# Reading a nanobody interface on a Bacillus manliponensis helicase

The nanobody covered a surface of helices, loops and a short piece of strand on a helicase from Bacillus manliponensis, possibly a single domain of it. All structures and binding changes here were computed rather than measured.

Target sequence: MENDFTSYASLDLVEHFDFVTIDLQRKFFVVHIVEVKTDKILLKVFINYDEDDVRIEGDTAHYETMDIACLIESLKVTAKLCIENDLCNDEELETFLRS

Starting nanobody: EVQLVESGGGLVQPGGSLRLSCAASGRTFGKFPGGWFRQAPGQEREFVALILWSGDFTDYSDSAKGRFTISRDNAKNTVYLQMNSLKPEDTGVYFCAANPPFLVGDQYWGQGTQVTVSS

Predicted complex (target, then binder):
């Protein structure tokens, strides 16, 4: 990659996040990482925000350690945004982030 | 596909300032957040700042608040990080990210620009 770039869609997978649980009272989040082509859930991520506790279910063998760490950090930022902006579900979150 | 180029890093004395730029190019950008993360040697990559497409909402890590300012120029597809009052603990590689709260894998990060704060 010239110019210090790492950019492009994932090689054989196009994925999206579904925040299937946003519990602002408990600051608890469940996120599904879903393969777009198949609707298959690849990973389930459980976040207890105040405890800084993240648990992942699924086959992480397809991810490098850096990718998992980046995923976790990104989801924690998103959880923070939900808490700070009173975003109670996936639709509100999506609308907010597109603003 | 999106390509991100970071620039503006360098060596600076404590108390100094640097301005990082992240120019995005490629097929389509859409209206998406921009952000900055950093990684110090031996540590995990950590969040620094986020800006939404409109520019009307920004968010910062505790360590960045009050010293760093994120901004964007959508006509140039560029996101900036103004870093003031730099400290040795700000040393690290700074990565630009496109749509960072939602990205999975390796597709939307730049290669990083080194910032070194040392006397």
């Amino acid at each position: 990659m010239e110019n210090d770039f790492t950019s492009y869609a994932s090689l054989d997978l196009v994925e999206h996040f579904d925040f299937v649980t946003i519990d602002l009272q408990r600051k608890f989040f469940v996120v599904h990482i879903v393969e777009v082509k198949t609707d298959k859930i690849l990973l389930k991520v459980f976040i207890n925000y105040d405890e800084d506790d993240v648990r992942i279910e699924g086959d992480t063998a397809h991810y490098e350690t850096m990718d998992i760490a980046c995923l976790i950090e990104s989801l924690k930022v998103t959880a923070k945004l939900c808490i700070e902006n009173d975003l109670c579900n996936d639709e509100e979150l999506e609308t907010f982030l597109r603003s | 596909e999106v390509q991100l180029v970071e620039s503006g890093g360098g060596l600076v004395q404590p108390g100094g300032s640097l301005r990082l730029s992240c120019a995005a190019s490629g097929r389509t950008f859409g209206k998406f957040p921009g952000g900055w993360f950093r990684q110090a040697p031996g540590q995990e990559r950590e969040f620094v700042a986020l800006i939404l497409w409109s520019g009307d909402f920004t968010d910062y890590s505790d360590s960045a608040k009050g010293r760093f300012t994120i901004s964007r120029d959508n006509a140039k597809n560029t996101v900036y990080l103004q870093m003031n009052s730099l400290k040795p603990e700000d040393t690290g590689v700074y990565f630009c990210a496109a749509n960072p709260p939602f990205l999975v894998g390796d597709q939307y990060w730049g290669q990083g620009t080194q910032v070194t704060v040392s006397s």

Numbering runs sequentially along each chain, with no antibody scheme. Changes always refer to the binder, and each mutant was built on and compared with the incumbent, the best design so far.

## 1. S54Q/D106L/Q107I

Against the starting design, S54Q/D106L/Q107I was predicted to bind far more weakly. The binder's Ser54, in CDR2, had only grazed target Ser99, while CDR3's Asp106 and Gln107 had no lasting contacts. The mutant could not be placed reliably, and those sparse contacts do not explain why.

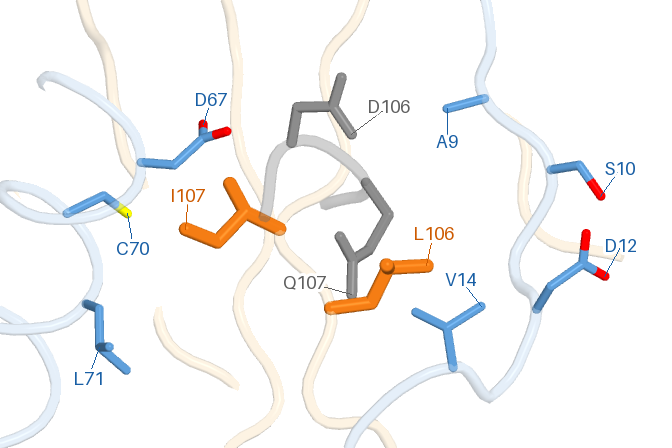
Q107I and D106L near target Ser10, Val14 and Asp67, with old side chains gray, new ones orange and target residues blue. Dashes in these pictures mark polar contacts in a single prediction; the description keeps to bonds found in a majority of the models.

## 2. L103I/Q107E/Y108F

Predicted affinity after L103I/Q107E/Y108F was about unchanged. In a shifted pose, the binder's Phe108 packed on target Leu13, where tyrosine had merely brushed Ala9. Binder Ile103 and Glu107 made no steady contact, and Glu1 left target Tyr8. Gains and losses may have cancelled, and the incumbent stayed.

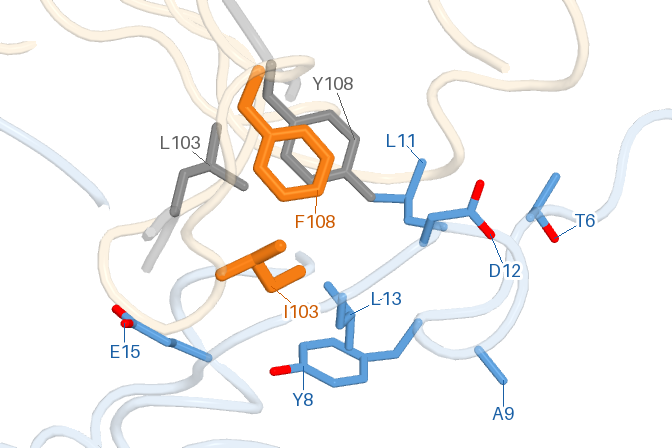
L103I and Y108F with target Tyr8, Ala9 and Leu13.

## 3. G105R/D106A/Y108F

With G105R/D106A/Y108F installed, the nanobody was an inferior binder in the model. Its new Arg105 formed salt bridges with target Asp18, Asp90 and Glu94 and engaged Phe17, while its Phe108 packed on target Leu11. The pose moved, and binder Glu1 again left target Tyr8. Attractive new contacts did not guarantee a better design.

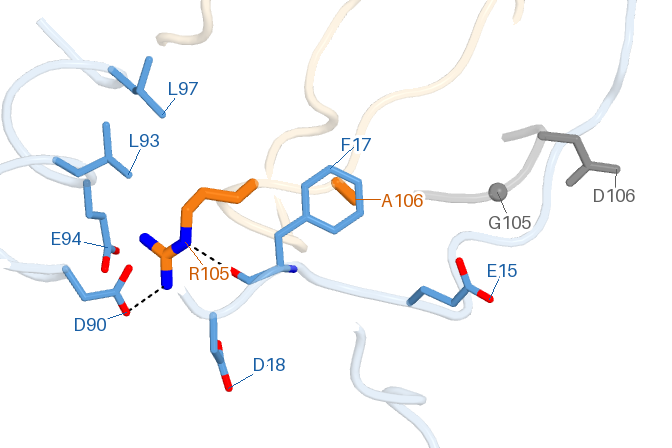
G105R and D106A with target Phe17, Asp18, Asp90 and Glu94, the old binder overlaid on the new pose.

## 4. S54Y/L103I/Y108R

S54Y/L103I/Y108R yielded a far looser predicted binder, with no dependable pose. All three original residues had touched the target only lightly. Ile103 had appeared in the neutral second mutant, so suspicion falls more on the bulky Tyr54 or charged Arg108.

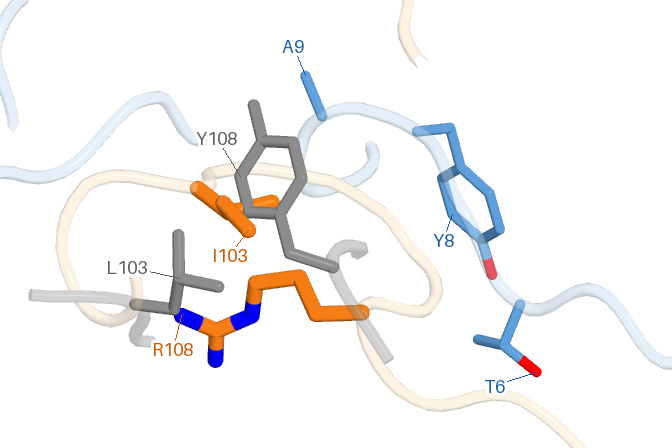
L103I and Y108R modelled onto the earlier pose, near target Thr6, Tyr8 and Ala9.

## 5. D59H/F102L/V104I

D59H/F102L/V104I severely impaired predicted binding and left the pose uncertain. The binder's Asp59 had formed a salt bridge with target Lys80, its Phe102 had lain against target Phe17, Thr78, Leu93 and Leu97, and its Val104 against Phe17. Losing the negative charge or disturbing this hydrophobic packing could each have been costly.

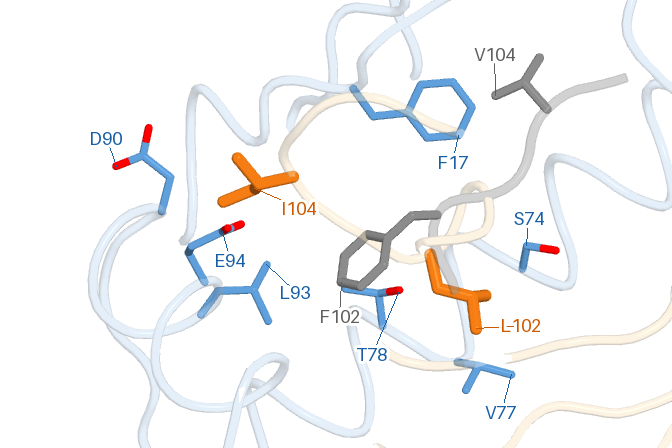
F102L and V104I with target Phe17, Thr78 and Leu93.

## 6. S54N/N99R/D106G

Relative to the incumbent, S54N/N99R/D106G was computed to be far weaker, and no convincing pose emerged. The replaced residues had made almost no contact. Arginine's bulk or glycine's flexibility might have unsettled CDR3, but the contacts give no answer.

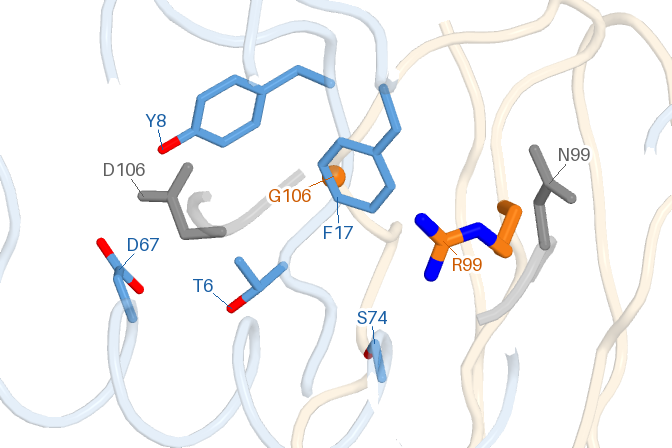
D106G and N99R placed on the earlier pose, with target Tyr8, Phe17 and Asp67.

## 7. F57Y/P101Q/D106N

Predicted affinity following F57Y/P101Q/D106N turned out higher. In CDR2, Tyr57 kept phenylalanine's packing on target Leu81, Asn85 and Phe96 and added hydrogen bonds to Glu84 and Asn85. A ring with a hydroxyl suits such a boundary between greasy and polar surface.

In CDR3, Gln101 packed on target His16 and hydrogen-bonded to the Phe17 backbone, where proline had made only glancing contact. Binder Asn106 made no steady contact, and as the pose shifted, binder Gln107 reached target Val14. All three changes were carried forward, their separate contributions unknown.

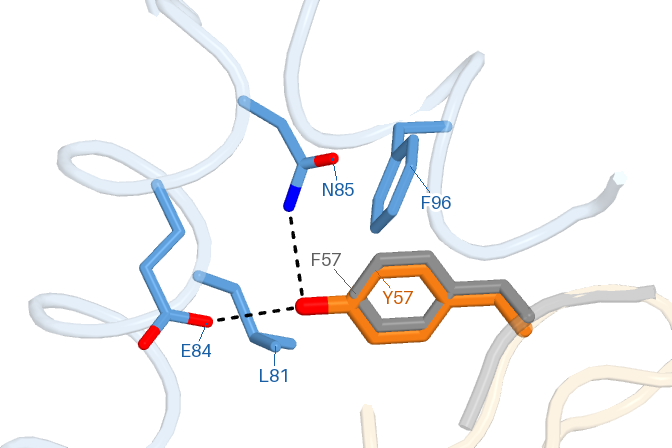
F57Y with target Leu81, Glu84, Asn85 and Phe96.

## 8. P33Q/V104I/G105T

Carrying P33Q/V104I/G105T, the nanobody proved a far poorer predicted binder and had no trustworthy pose. Its Pro33, in CDR1, had packed on target Leu97 and its Val104 on Phe17, while Gly105 had no steady partner. Polar glutamine may have suited the leucine poorly, or the larger CDR3 residues may have crowded the loop.

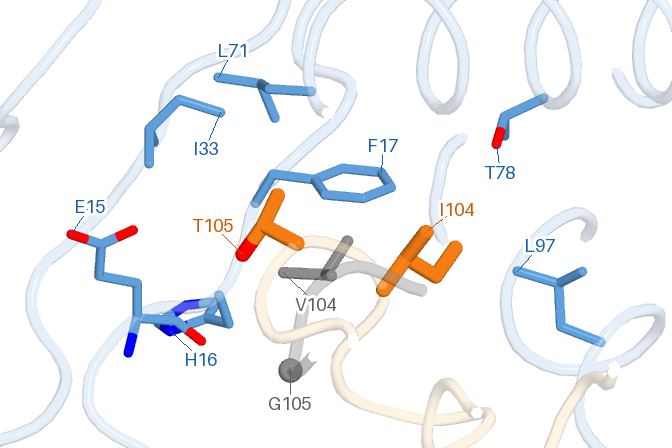
V104I and G105T with target His16, Phe17 and Leu71.

## 9. P33T/L50E/Y57R

P33T/L50E/Y57R gave a much looser binder in the calculation, again without a reliable pose. The binder's Pro33 had rested on target Leu97, Leu50 on Leu81, and Tyr57 on Leu81 and Phe96. Bringing two charges and a hydroxyl to this hydrophobic surface was probably unfavorable.

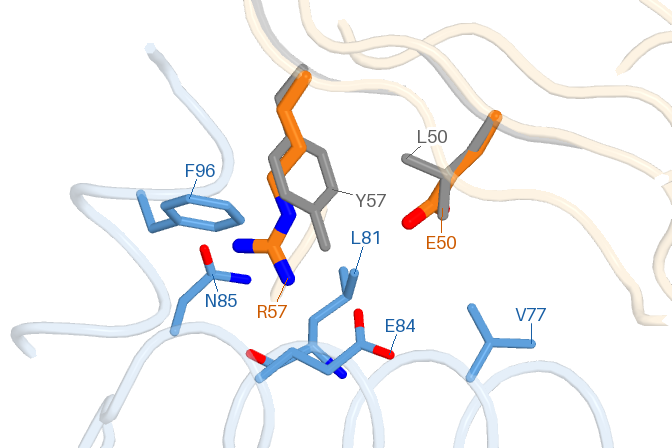
Y57R and L50E set onto the earlier pose, with target Leu81, Glu84 and Phe96.

## 10. K31R/D59E/Q107H

K31R/D59E/Q107H improved predicted binding. In CDR1, Arg31 hydrogen-bonded to the backbone of target Arg98, which lysine had only skimmed. Binder Glu59 kept the salt bridge to target Lys80 and, being longer than aspartate, also packed on Lys80 and Leu81, although it remained near the like-charged Glu84.

Binder His107 retained the contact with target Val14 and added hydrogen bonds to Ser10, one between backbones. Elsewhere, binder Gln3 and Leu4 reached target Tyr8 and Leu11, and binder Arg27 paired with target Asp12, while binder Leu52 left target Leu97. The three changes together entered the incumbent.

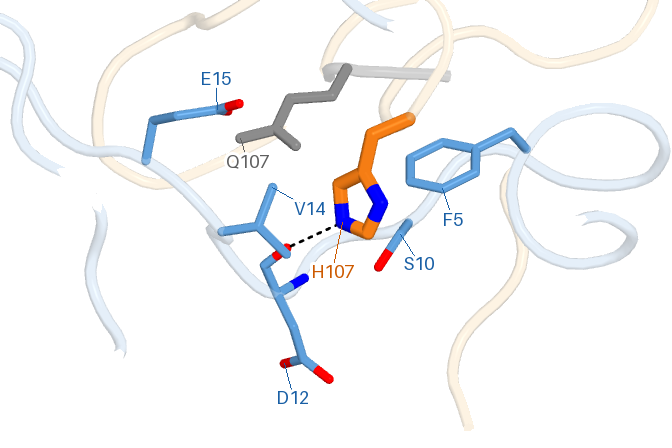
Q107H with target Ser10, Asp12 and Val14.

## 11. Q101L/N106P/H107T

Compared with the incumbent, Q101L/N106P/H107T was predicted to be weaker. Binder Leu101 could not supply glutamine's hydrogen bond to the target Phe17 backbone, and Thr107 lost histidine's hold on target Ser10 and Val14. In the shifted pose, binder Val2 and Leu4 also left target Leu11. New packing, including binder Pro106 on target Leu13, apparently did not compensate.

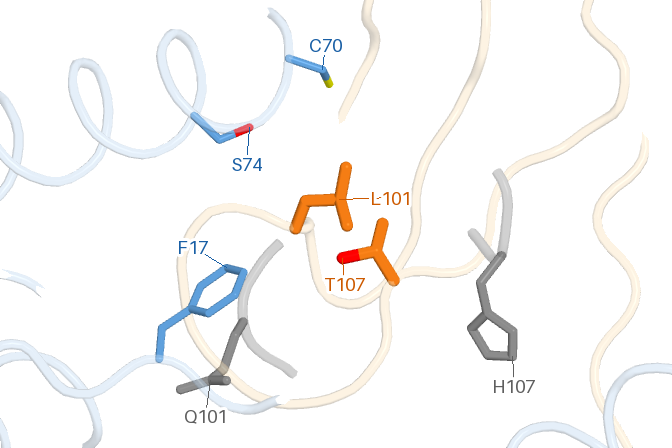
Q101L and H107T with target Phe17, Cys70 and Ser74, the old binder overlaid on the new pose.

## 12. R31Q/E59K/G105K

Modelled affinity after R31Q/E59K/G105K was far lower, and the pose was unresolved. The changes removed the arginine that bonded to target Arg98 and enlarged a glycine that barely met target Asp67. They also turned target Lys80's salt-bridge partner into another lysine, a likely source of repulsion.

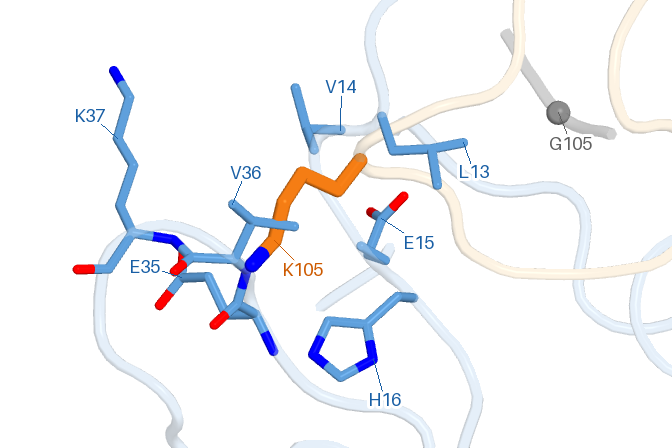
G105K placed on the earlier pose, near target Val14, Glu15 and Glu35.

## 13. L52D/N106Y/Y108L

With L52D/N106Y/Y108L in place, the nanobody was predicted to be far inferior and could not be positioned with confidence. Its Leu52 had packed on target Phe96, an unpromising neighbor for aspartate. Its Tyr108 had by now come to pack on target Leu13 and hydrogen-bond to Val14 and Glu15, a double role leucine would struggle to fill.

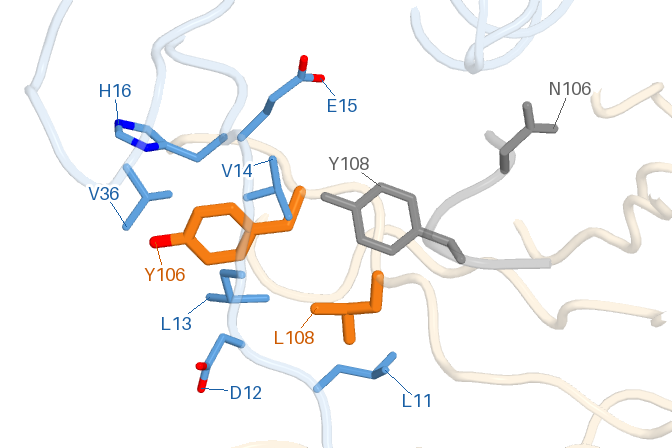
Y108L and N106Y with target Leu13, Val14 and Glu15.

## 14. L52Y/E59Q/N106Y

L52Y/E59Q/N106Y produced a far looser predicted binder with no credible pose. Binder Tyr52 may have been too large beside target Phe96, and neutral Gln59 could not form a salt bridge with target Lys80. Tyr106, replacing an asparagine that just brushed target Glu64, was shared with the previous mutant and could also be responsible.

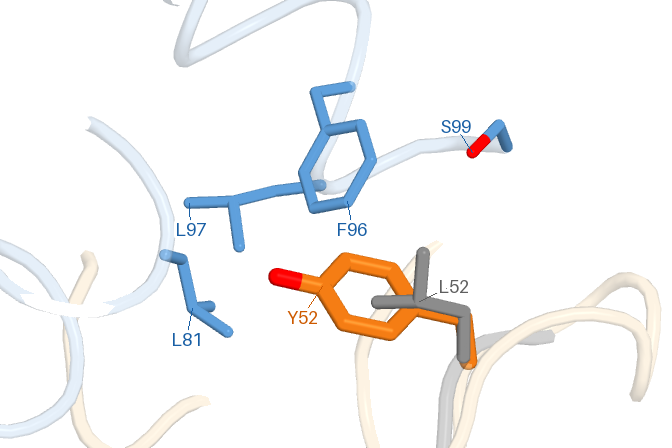
L52Y modelled onto the earlier pose, with target Leu81, Phe96 and Leu97.

## 15. F32Y/P33A/H107S

F32Y/P33A/H107S sharply reduced predicted binding. In a shifted pose, binder Tyr32 lost phenylalanine's packing on target Leu11, Ala33 scarcely reached target Leu97, and Ser107 lost the bonds to target Ser10. Binder Val2 and Leu4 also released target Leu11, suggesting that the hold on this whole loop had loosened.

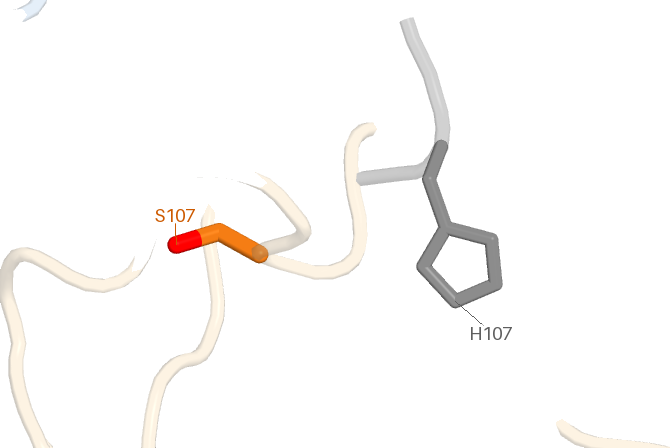
H107S with the old binder overlaid on the new pose and no target residue close enough to draw.

## 16. F32Y/F102D/N106G

Against the incumbent, F32Y/F102D/N106G was expected to be far weaker. Binder Tyr32 again lost target Leu11, and Gly106 had no steady contact. Binder Phe102 had bonded through its backbone to target Ser74, whereas Asp102 lay against target Phe17, a poor setting for a charge. The pose shifted, and binder residues 99 to 101 lost packing on target Leu13 and Phe17.

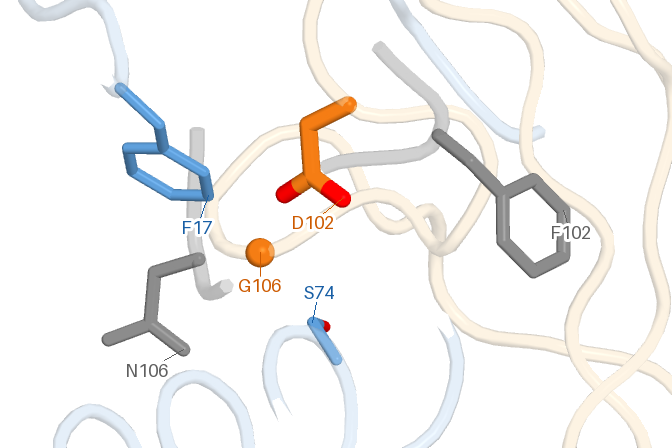
N106G and F102D with target Phe17 and Ser74, the old binder overlaid on the new pose.

## What the target wants

The best design was mutant 10, carrying K31R/F57Y/D59E/P101Q/D106N/Q107H. It was predicted to bind far better than the start, with a confidently modelled interface.

Final nanobody: EVQLVESGGGLVQPGGSLRLSCAASGRTFGRFPGGWFRQAPGQEREFVALILWSGDYTEYSDSAKGRFTISRDNAKNTVYLQMNSLKPEDTGVYFCAANPQFLVGNHYWGQGTQVTVSS

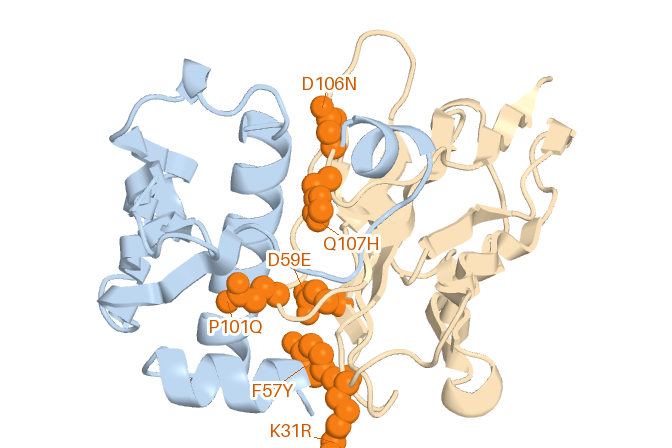
The final complex, with the target pale blue, the binder pale orange and side chains that differ from the start as orange spheres.

Because changes always came in groups, preferences at single positions remain inferences. On the target's helices, the predictions favor hydrophobic packing edged with polar contacts. Binder Pro33 covered target Leu97, binder Leu52 met Phe96, and binder Tyr57 combined packing on Leu81 with hydrogen bonds to Glu84 and Asn85. Target Lys80 favored an acid at binder position 59, and the Arg98 backbone accepted binder Arg31. Framework Phe37, Phe47 and Trp109, never varied, covered target Glu73, Val77 and Cys70.

Along the target's stretch from Ser10 to Phe17, the predictions favor hydrogen-bonding side chains at binder positions 101, 107 and 108, here glutamine, histidine and tyrosine, with nonpolar Phe32 against target Leu11.

They argue against losing the acid at binder position 59, putting charges at 50, 52, 57 or 102, or shrinking His107. Even lightly engaged positions deserve caution, since every mutant that replaced Ser54 fared far worse.